# Fitting a nanobody to a Burkholderia DUF1064 protein

A tyrosine at the end of a helix marks this site on the target, a DUF1064 domain-containing protein from Burkholderia. Its ring offers a nonpolar face and a polar tip, alongside a group of largely hydrophobic strand residues. The binder is a nanobody (VHH), numbered sequentially along its chain.

Target sequence: RSRWFHLIQLQAAGVIRNLQLQVPFVLTDRKQRDDGTWERASKYVADFVYIDVATGKQVVEDVKSAATRKNRTYIQKRKQMLEKYDITIKEV

Starting nanobody: EVQLVESGGGLVQAGGSLGLSCSASGLLFSFSEMGWYRQAPGKQREFVARIRANGKIDYADTVKGRFTISRDNAKNTVYLQMNSLKPEDTAVYYCSSIDPSGEDYWGQGTLVTVSS

Predicted starting complex, target first:
Amino acid sequence: RSRWFHLIQLQAAGVIRNLQLQVPFVLTDRKQRDDGTWERASKYVADFVYIDVATGKQVVEDVKSAATRKNRTYIQKRKQMLEKYDITIKEV
Amino acid sequence: EVQLVESGGGLVQAGGSLGLSCSASGLLFSFSEMGWYRQAPGKQREFVARIRANGKIDYADTVKGRFTISRDNAKNTVYLQMNSLKPEDTAVYYCSSIDPSGEDYWGQGTLVTVSS
Repeated sequence: RSRWFHLIQLQAAGVIRNLQLQVPFVLTDRKQRDDGTWERASKYVADFVYIDVATGKQVVEDVKSAATRKNRTYIQKRKQMLEKYDITIKEV
Repeated sequence: EVQLVESGGGLVQAGGSLGLSCSASGLLFSFSEMGWYRQAPGKQREFVARIRANGKIDYADTVKGRFTISRDNAKNTVYLQMNSLKPEDTAVYYCSSIDPSGEDYWGQGTLVTVSS
């Protein structure tokens, strides 16, 4: 898969900067249930985060197939990313 | 490494105004919650204001209508404009951050003294 390689080339060319891989975003914090047990935090792990140099904007990017884009778990996390962080994920 | 550096503290007379800023580096700034806390001598650190990644703002009741938090994501800077200052506002003011991974970061603080 070549997306990582392409992003490395874009960074070398100065088109993007601060490329990071596998970046976690907390969606819901851990919380104690009525019985004293703990609900784990939920997270979305983005494939790539970088800054687009031309716009100065931070970009959250994820490599998704058409089938994966329709996955209910992904769709829920996508909605939470928009609600909590005001992030529209760039799906490639 | 994450660094939060406050500036703008000083001595001001009651009824006056003062603007604080906090420069951040090493942080996914636009995706982080930024905030201000303060600590007066002999007291616990208390919440002042926060601005979330989605732009939602909360203030402590004691500062509502007098203080304004804002952020400039292009400059990785959060601001606290303090108007109608009272002697009770005298404290060390700390910039704070919660990054997307849930990690807390704190600046070293800037002293604000409000004389009567």

All structures and outcomes here are computed predictions, and none has been tested experimentally.

The tyrosine is target Y85, and binder A53 (CDR2) and P100 (CDR3) both lie against it. Binder N54 hydrogen-bonds to the same helix, while S30 and F31 of CDR1 face the target strands. Each trial makes substitutions in the template, the best design so far, and is compared with it.

## Trial 1: P100->M

With P100->M, binding is expected to decrease sharply. In the template, binder P100 rests against target F25 and Y85 and forms a backbone-to-backbone hydrogen bond with V26. The methionine variant has no reliable docking arrangement, which suggests that a hydrophobic side chain is not enough here.

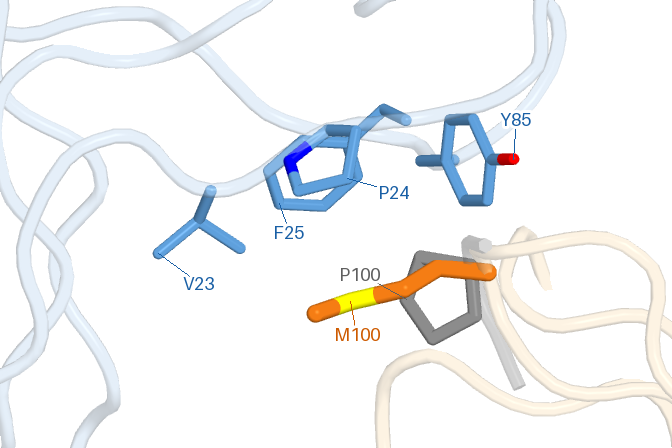
P100->M near target V23, P24, F25 and Y85, with the old side chain gray, the new one orange and target residues blue. Only one of the repeated predictions is pictured each time, with dashes for its possible hydrogen bonds; the text goes by what most predictions agree on, which may be fewer bonds.

## Trial 2: L28->D + S30->G

For L28->D + S30->G, the forecast is much worse binding. Binder L28 grazes target Q20, V23, V49 and Q58, and S30 hydrogen-bonds to Q58. The variant cannot be placed with confidence. A charge beside two valines and the loss of a hydroxyl are both plausible costs, but the pair does not separate them.

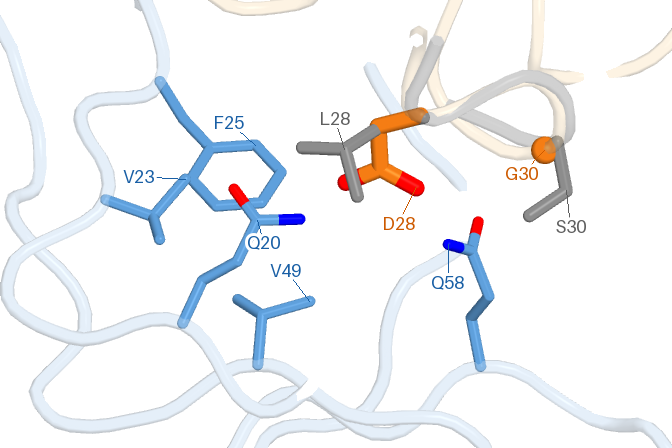
L28->D + S30->G laid onto the template's pose, near target Q20, V23, V49 and Q58.

## Trial 3: S30->W + A53->S

S30->W + A53->S is expected to weaken binding greatly. Tryptophan replaces the binder's small hydrogen-bonding partner for target Q58, and serine puts a hydroxyl where alanine meets target Y85. No dependable complex emerges. Either the bulk or the added polarity could be responsible.

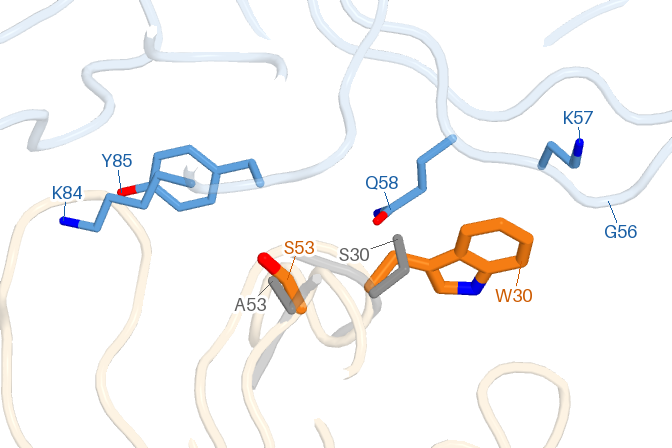
S30->W + A53->S near target K57, Q58, K84 and Y85.

## Trial 4: L28->Y + F31->P

The model's verdict on L28->Y + F31->P is severely impaired binding. Binder F31 normally sits against target F25, Q58, V60 and I87, a mostly nonpolar patch suited to an aromatic ring. Proline removes that ring while tyrosine enlarges position 28. The variant's placement is uncertain, and neither substitution can be singled out.

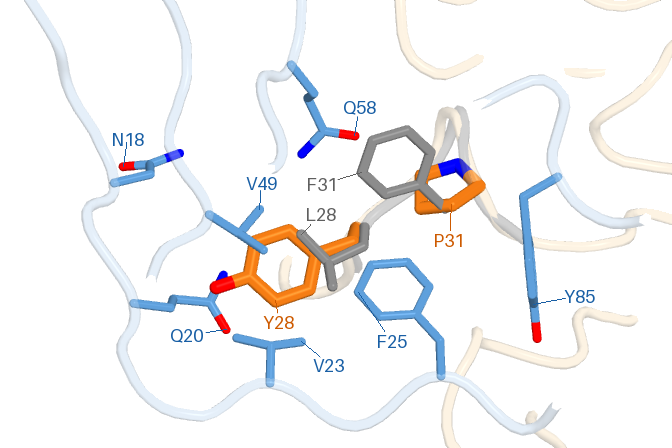
L28->Y + F31->P laid onto the template's pose, near target V23, F25, V49 and Q58.

## Trial 5: S30->Q + F31->T

Once S30->Q + F31->T is introduced, predicted binding falls far below the template's. Glutamine could in principle hydrogen-bond to target Q58 as serine does, but threonine offers much less nonpolar surface than binder F31. No credible pose results. The missing ring is a reasonable suspect, though it is not tested alone here.

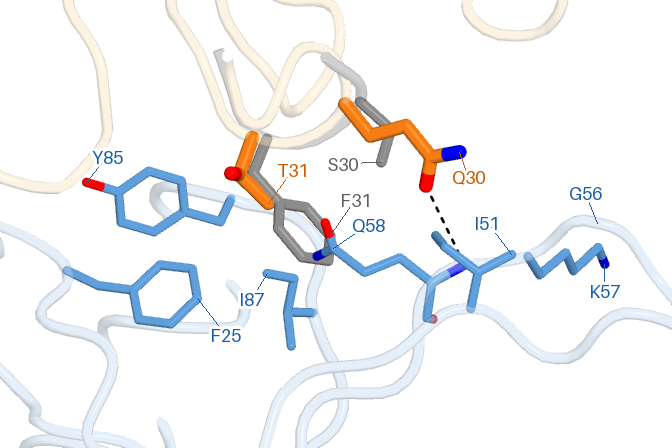
S30->Q + F31->T near target F25, Q58, Y85 and I87.

## Trial 6: S30->P

S30->P likely means better binding. Binder position 30 gives up its hydrogen bond to target Q58, and the proline ring lies against that residue instead. The hydrogen bond is therefore dispensable in the model. Proline restricts backbone motion, so it may also steady CDR1. This variant becomes the template.

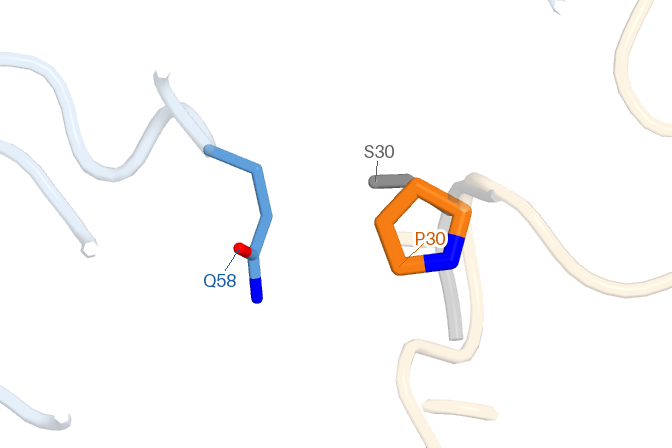
S30->P beside target Q58.

## Trial 7: F31->M

F31->M is expected to weaken binding drastically. The binder's ring contacts with target F25, Q58, V60 and I87 give way to an unresolved interface. This single substitution isolates position 31. Methionine is hydrophobic but narrow and flexible, so the patch appears to need the broad, rigid face of phenylalanine.

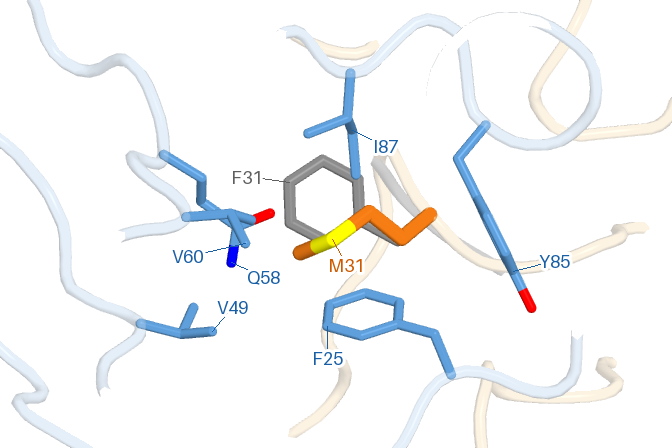
F31->M near target F25, Q58, V60 and I87.

## Trial 8: S101->N

For S101->N, the model indicates heavily impaired binding. Binder S101 only brushes target P24 and V26, yet the asparagine variant finds no trustworthy pose. Such light contacts do not explain the size of the loss. A disturbance of the neighboring backbone bond at position 100 is one possibility.

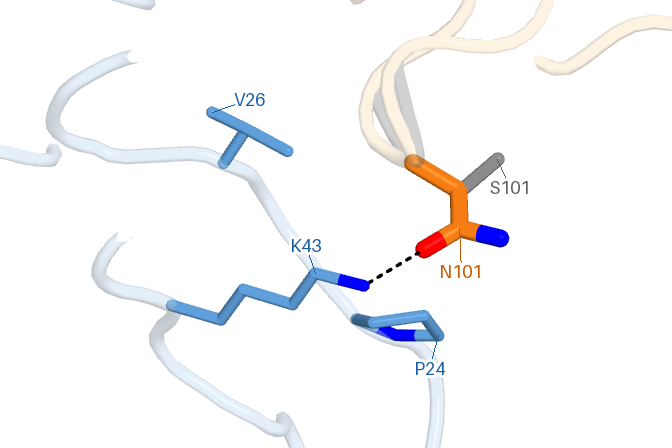
S101->N near target P24, V26 and K43.

## Trial 9: L28->T

With L28->T, binding is expected to drop steeply. Binder L28 has only glancing contacts with target Q20, V23, V49 and Q58, but shortening it to threonine leaves the docking in doubt. Leucine may shield the valines or support the shape of CDR1. Sparse contact does not make a position free to change.

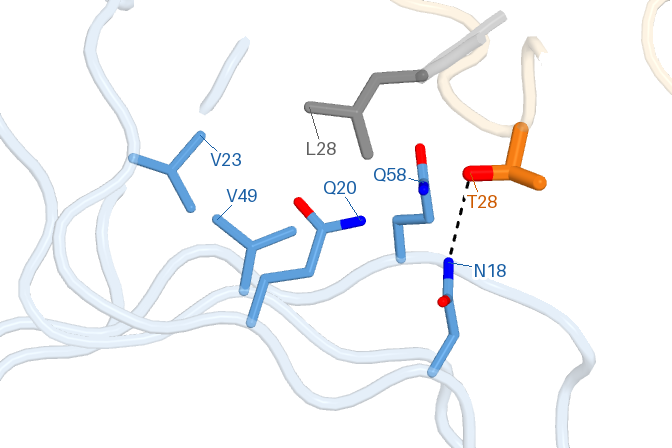
L28->T near target Q20, V23, V49 and Q58.

## Trial 10: P100->R

The outlook for P100->R is likely much worse binding. Proline's contacts with target F25, Y85 and V26 have no reliable counterpart in the variant. Arginine brings length and a positive charge, and the space beside the two rings may be unable to accommodate them.

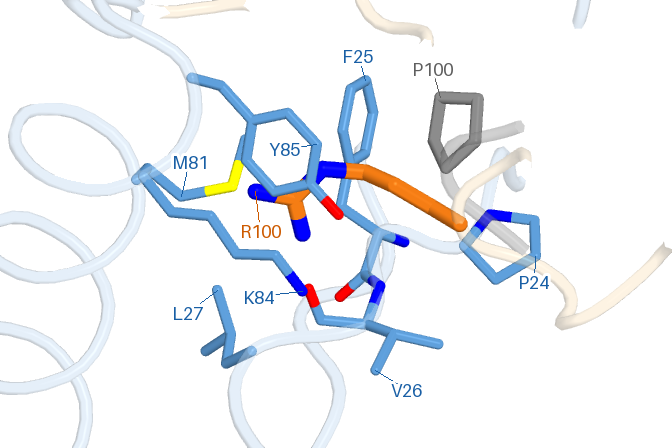
P100->R laid onto the template's pose, near target P24, F25, V26 and Y85.

## Trial 11: N54->Q

N54->Q is expected to weaken binding substantially. In the template, binder N54 hydrogen-bonds to the backbone of target E83 and leans on K84. Glutamine keeps the amide but adds a methylene, and the complex is no longer convincingly modelled. A backbone partner has little freedom to move, so exact reach probably matters.

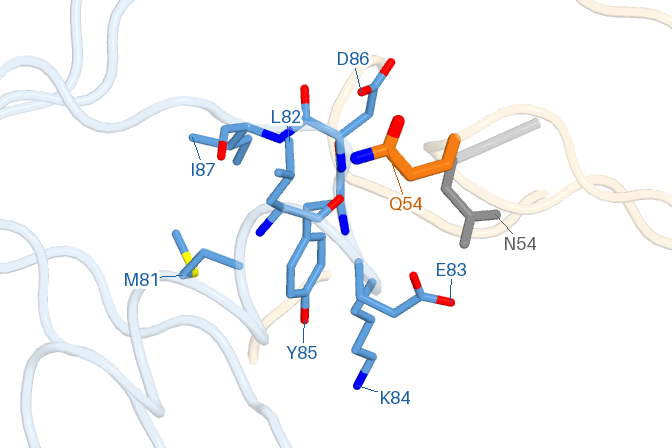
N54->Q laid onto the template's pose, near target E83, K84 and Y85.

## Trial 12: P100->R + S101->G

Modelling P100->R + S101->G points to greatly impaired binding. The substitutions affect the binder's contacts with target F25 and Y85 and its light touch on P24 and V26. As with arginine alone, no firm placement is found. Whatever flexibility glycine adds, it does not rescue the variant.

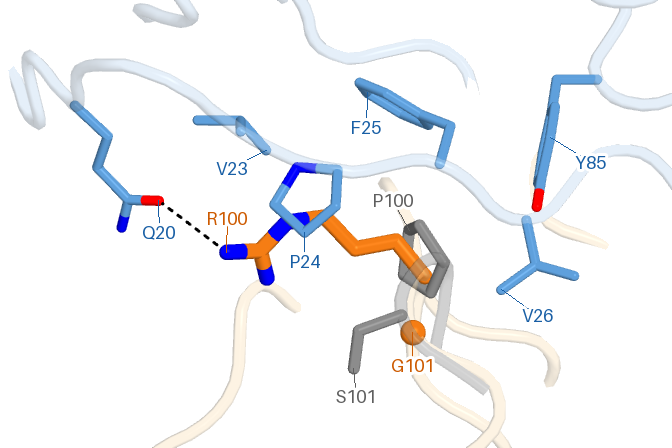
P100->R + S101->G near target P24, F25, V26 and Y85.

## Trial 13: F31->D + K56->P

After F31->D + K56->P, binding is expected to lie far below the template's. Aspartate brings a charge to the nonpolar patch that binder F31 covers. Proline removes the side chain with which binder K56 forms a salt bridge to target E83. The pose becomes unreliable, and because position 31 is already sensitive alone, the salt bridge's worth remains unknown.

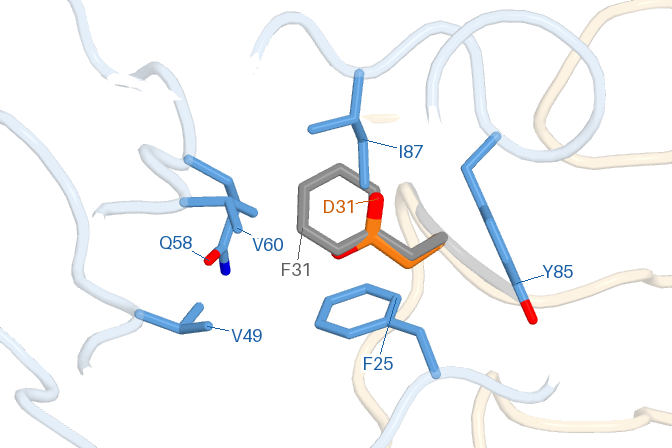
F31->D laid onto the template's pose, near target F25, Q58, V60 and I87.

## Trial 14: P100->Q

In short, P100->Q likely gives better binding. Binder Q100 keeps the contacts with target F25 and Y85 and the backbone bond with V26. It also reaches V23 and hydrogen-bonds to the backbone of P24, while its own backbone bonds to Y85. Elsewhere, binder L28 settles against target V49.

Unlike proline, glutamine has a backbone NH to donate. Methionine and arginine have one too and fare badly, so the advantage probably depends on a neutral amide of the right length. The substitution is carried forward.

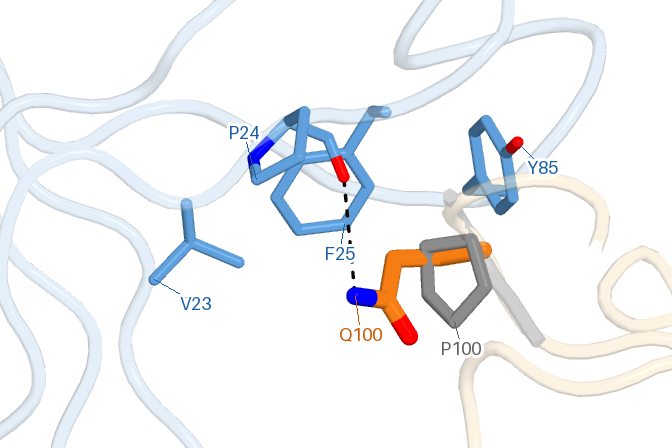
P100->Q among target V23, P24, F25 and Y85.

## Trial 15: P30->R + G55->R

P30->R + G55->R is expected to improve binding. Binder R30 stays against target Q58 and adds hydrogen bonds to the backbone of Y85 and D86. Arginine's long stem and terminal donors suit the carbonyls exposed at the end of a helix. Binder F31 also gains contact with target Y85.

Binder position 55 has no lasting target contact before or after. The new bonds make R30 the more plausible contributor, but no variant isolates it. Both substitutions enter the template.

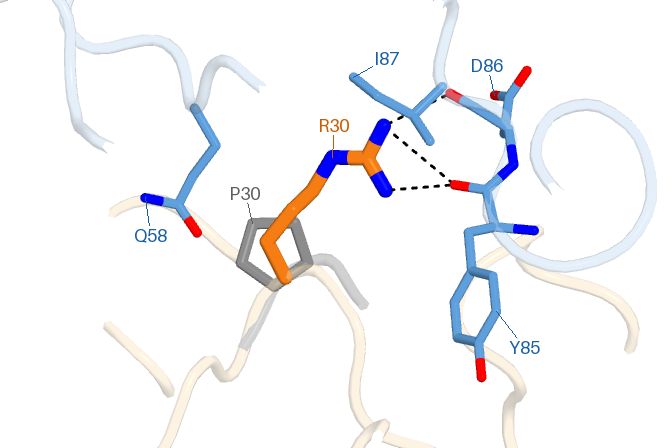
P30->R near target Q58, Y85, D86 and I87.

## Trial 16: G102->A

The prediction for G102->A is impaired binding. Binder position 102 skims target V26 with either residue, so the contacts do not account for the loss. Glycine may allow a CDR3 backbone shape that alanine disfavors. The template keeps G102.

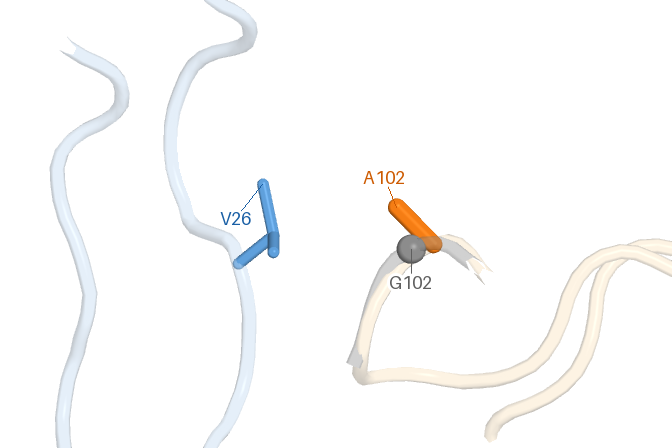
G102->A beside target V26.

## Trial 17: R52->K

With R52->K, binding is expected to stay about level with the template's. Neither side chain at this CDR2 position holds a steady contact with the target, and the positive charge is conserved, which fits a neutral result. The template retains R52.

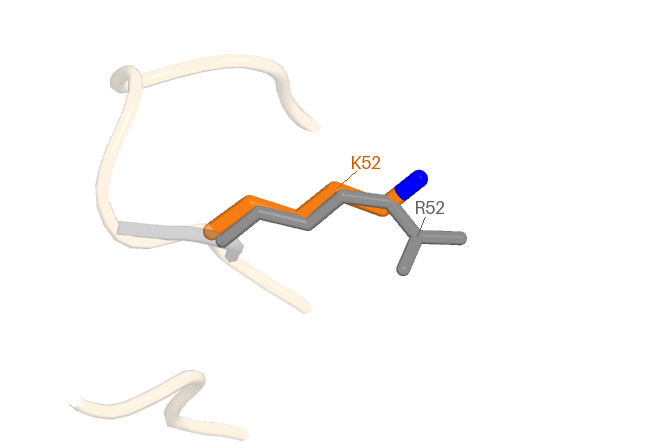
R52->K, with no target residue close enough to be drawn.

## The final design

The best design is the template from trial 15, which differs from the start by S30->R + G55->R + P100->Q. It is predicted to bind far better than the starting nanobody, and its interface is modelled with confidence.

Final nanobody: EVQLVESGGGLVQAGGSLGLSCSASGLLFRFSEMGWYRQAPGKQREFVARIRANRKIDYADTVKGRFTISRDNAKNTVYLQMNSLKPEDTAVYYCSSIDQSGEDYWGQGTLVTVSS

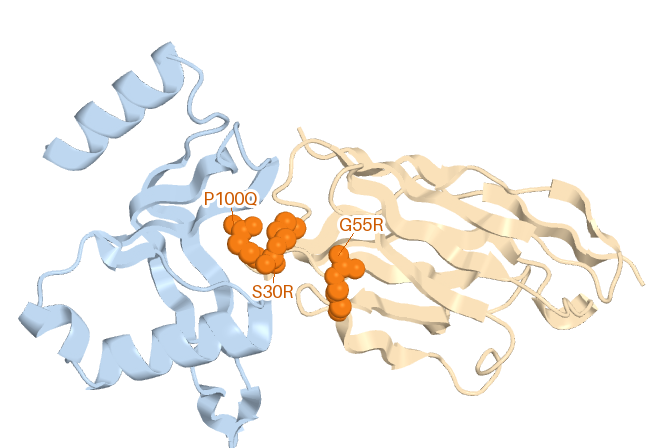
The final complex, with the target pale blue, the binder pale orange and side chains that differ from the start as orange spheres.

## What this target asks of a binder

The predictions favor nonpolar contact around target F25 and Y85, bordered by hydrogen bonds to the target backbone. In CDR1, they favor phenylalanine at binder position 31 to cover the hydrophobic patch, and leucine at 28 against target V49. Position 30 is more adaptable: proline outperforms serine, and arginine, tested only together with R55, reaches the backbone of target Y85 and D86.

In CDR3, the preferred residue at binder position 100 is glutamine, which fits beside both target rings and bonds to the strand backbone. Small residues are favored after it, namely S101 and G102. In CDR2, the short amide of N54 suits the backbone of target E83. Binder A53 against target Y85 and the K56 salt bridge to E83 are sensible to keep, although neither is tested alone.

The predictions argue against losing the ring at 31, shortening L28 to threonine, lengthening N54, placing methionine or arginine at 100, and enlarging 101 or 102. At this site, matching a side chain's general chemistry appears insufficient unless its shape and reach also fit.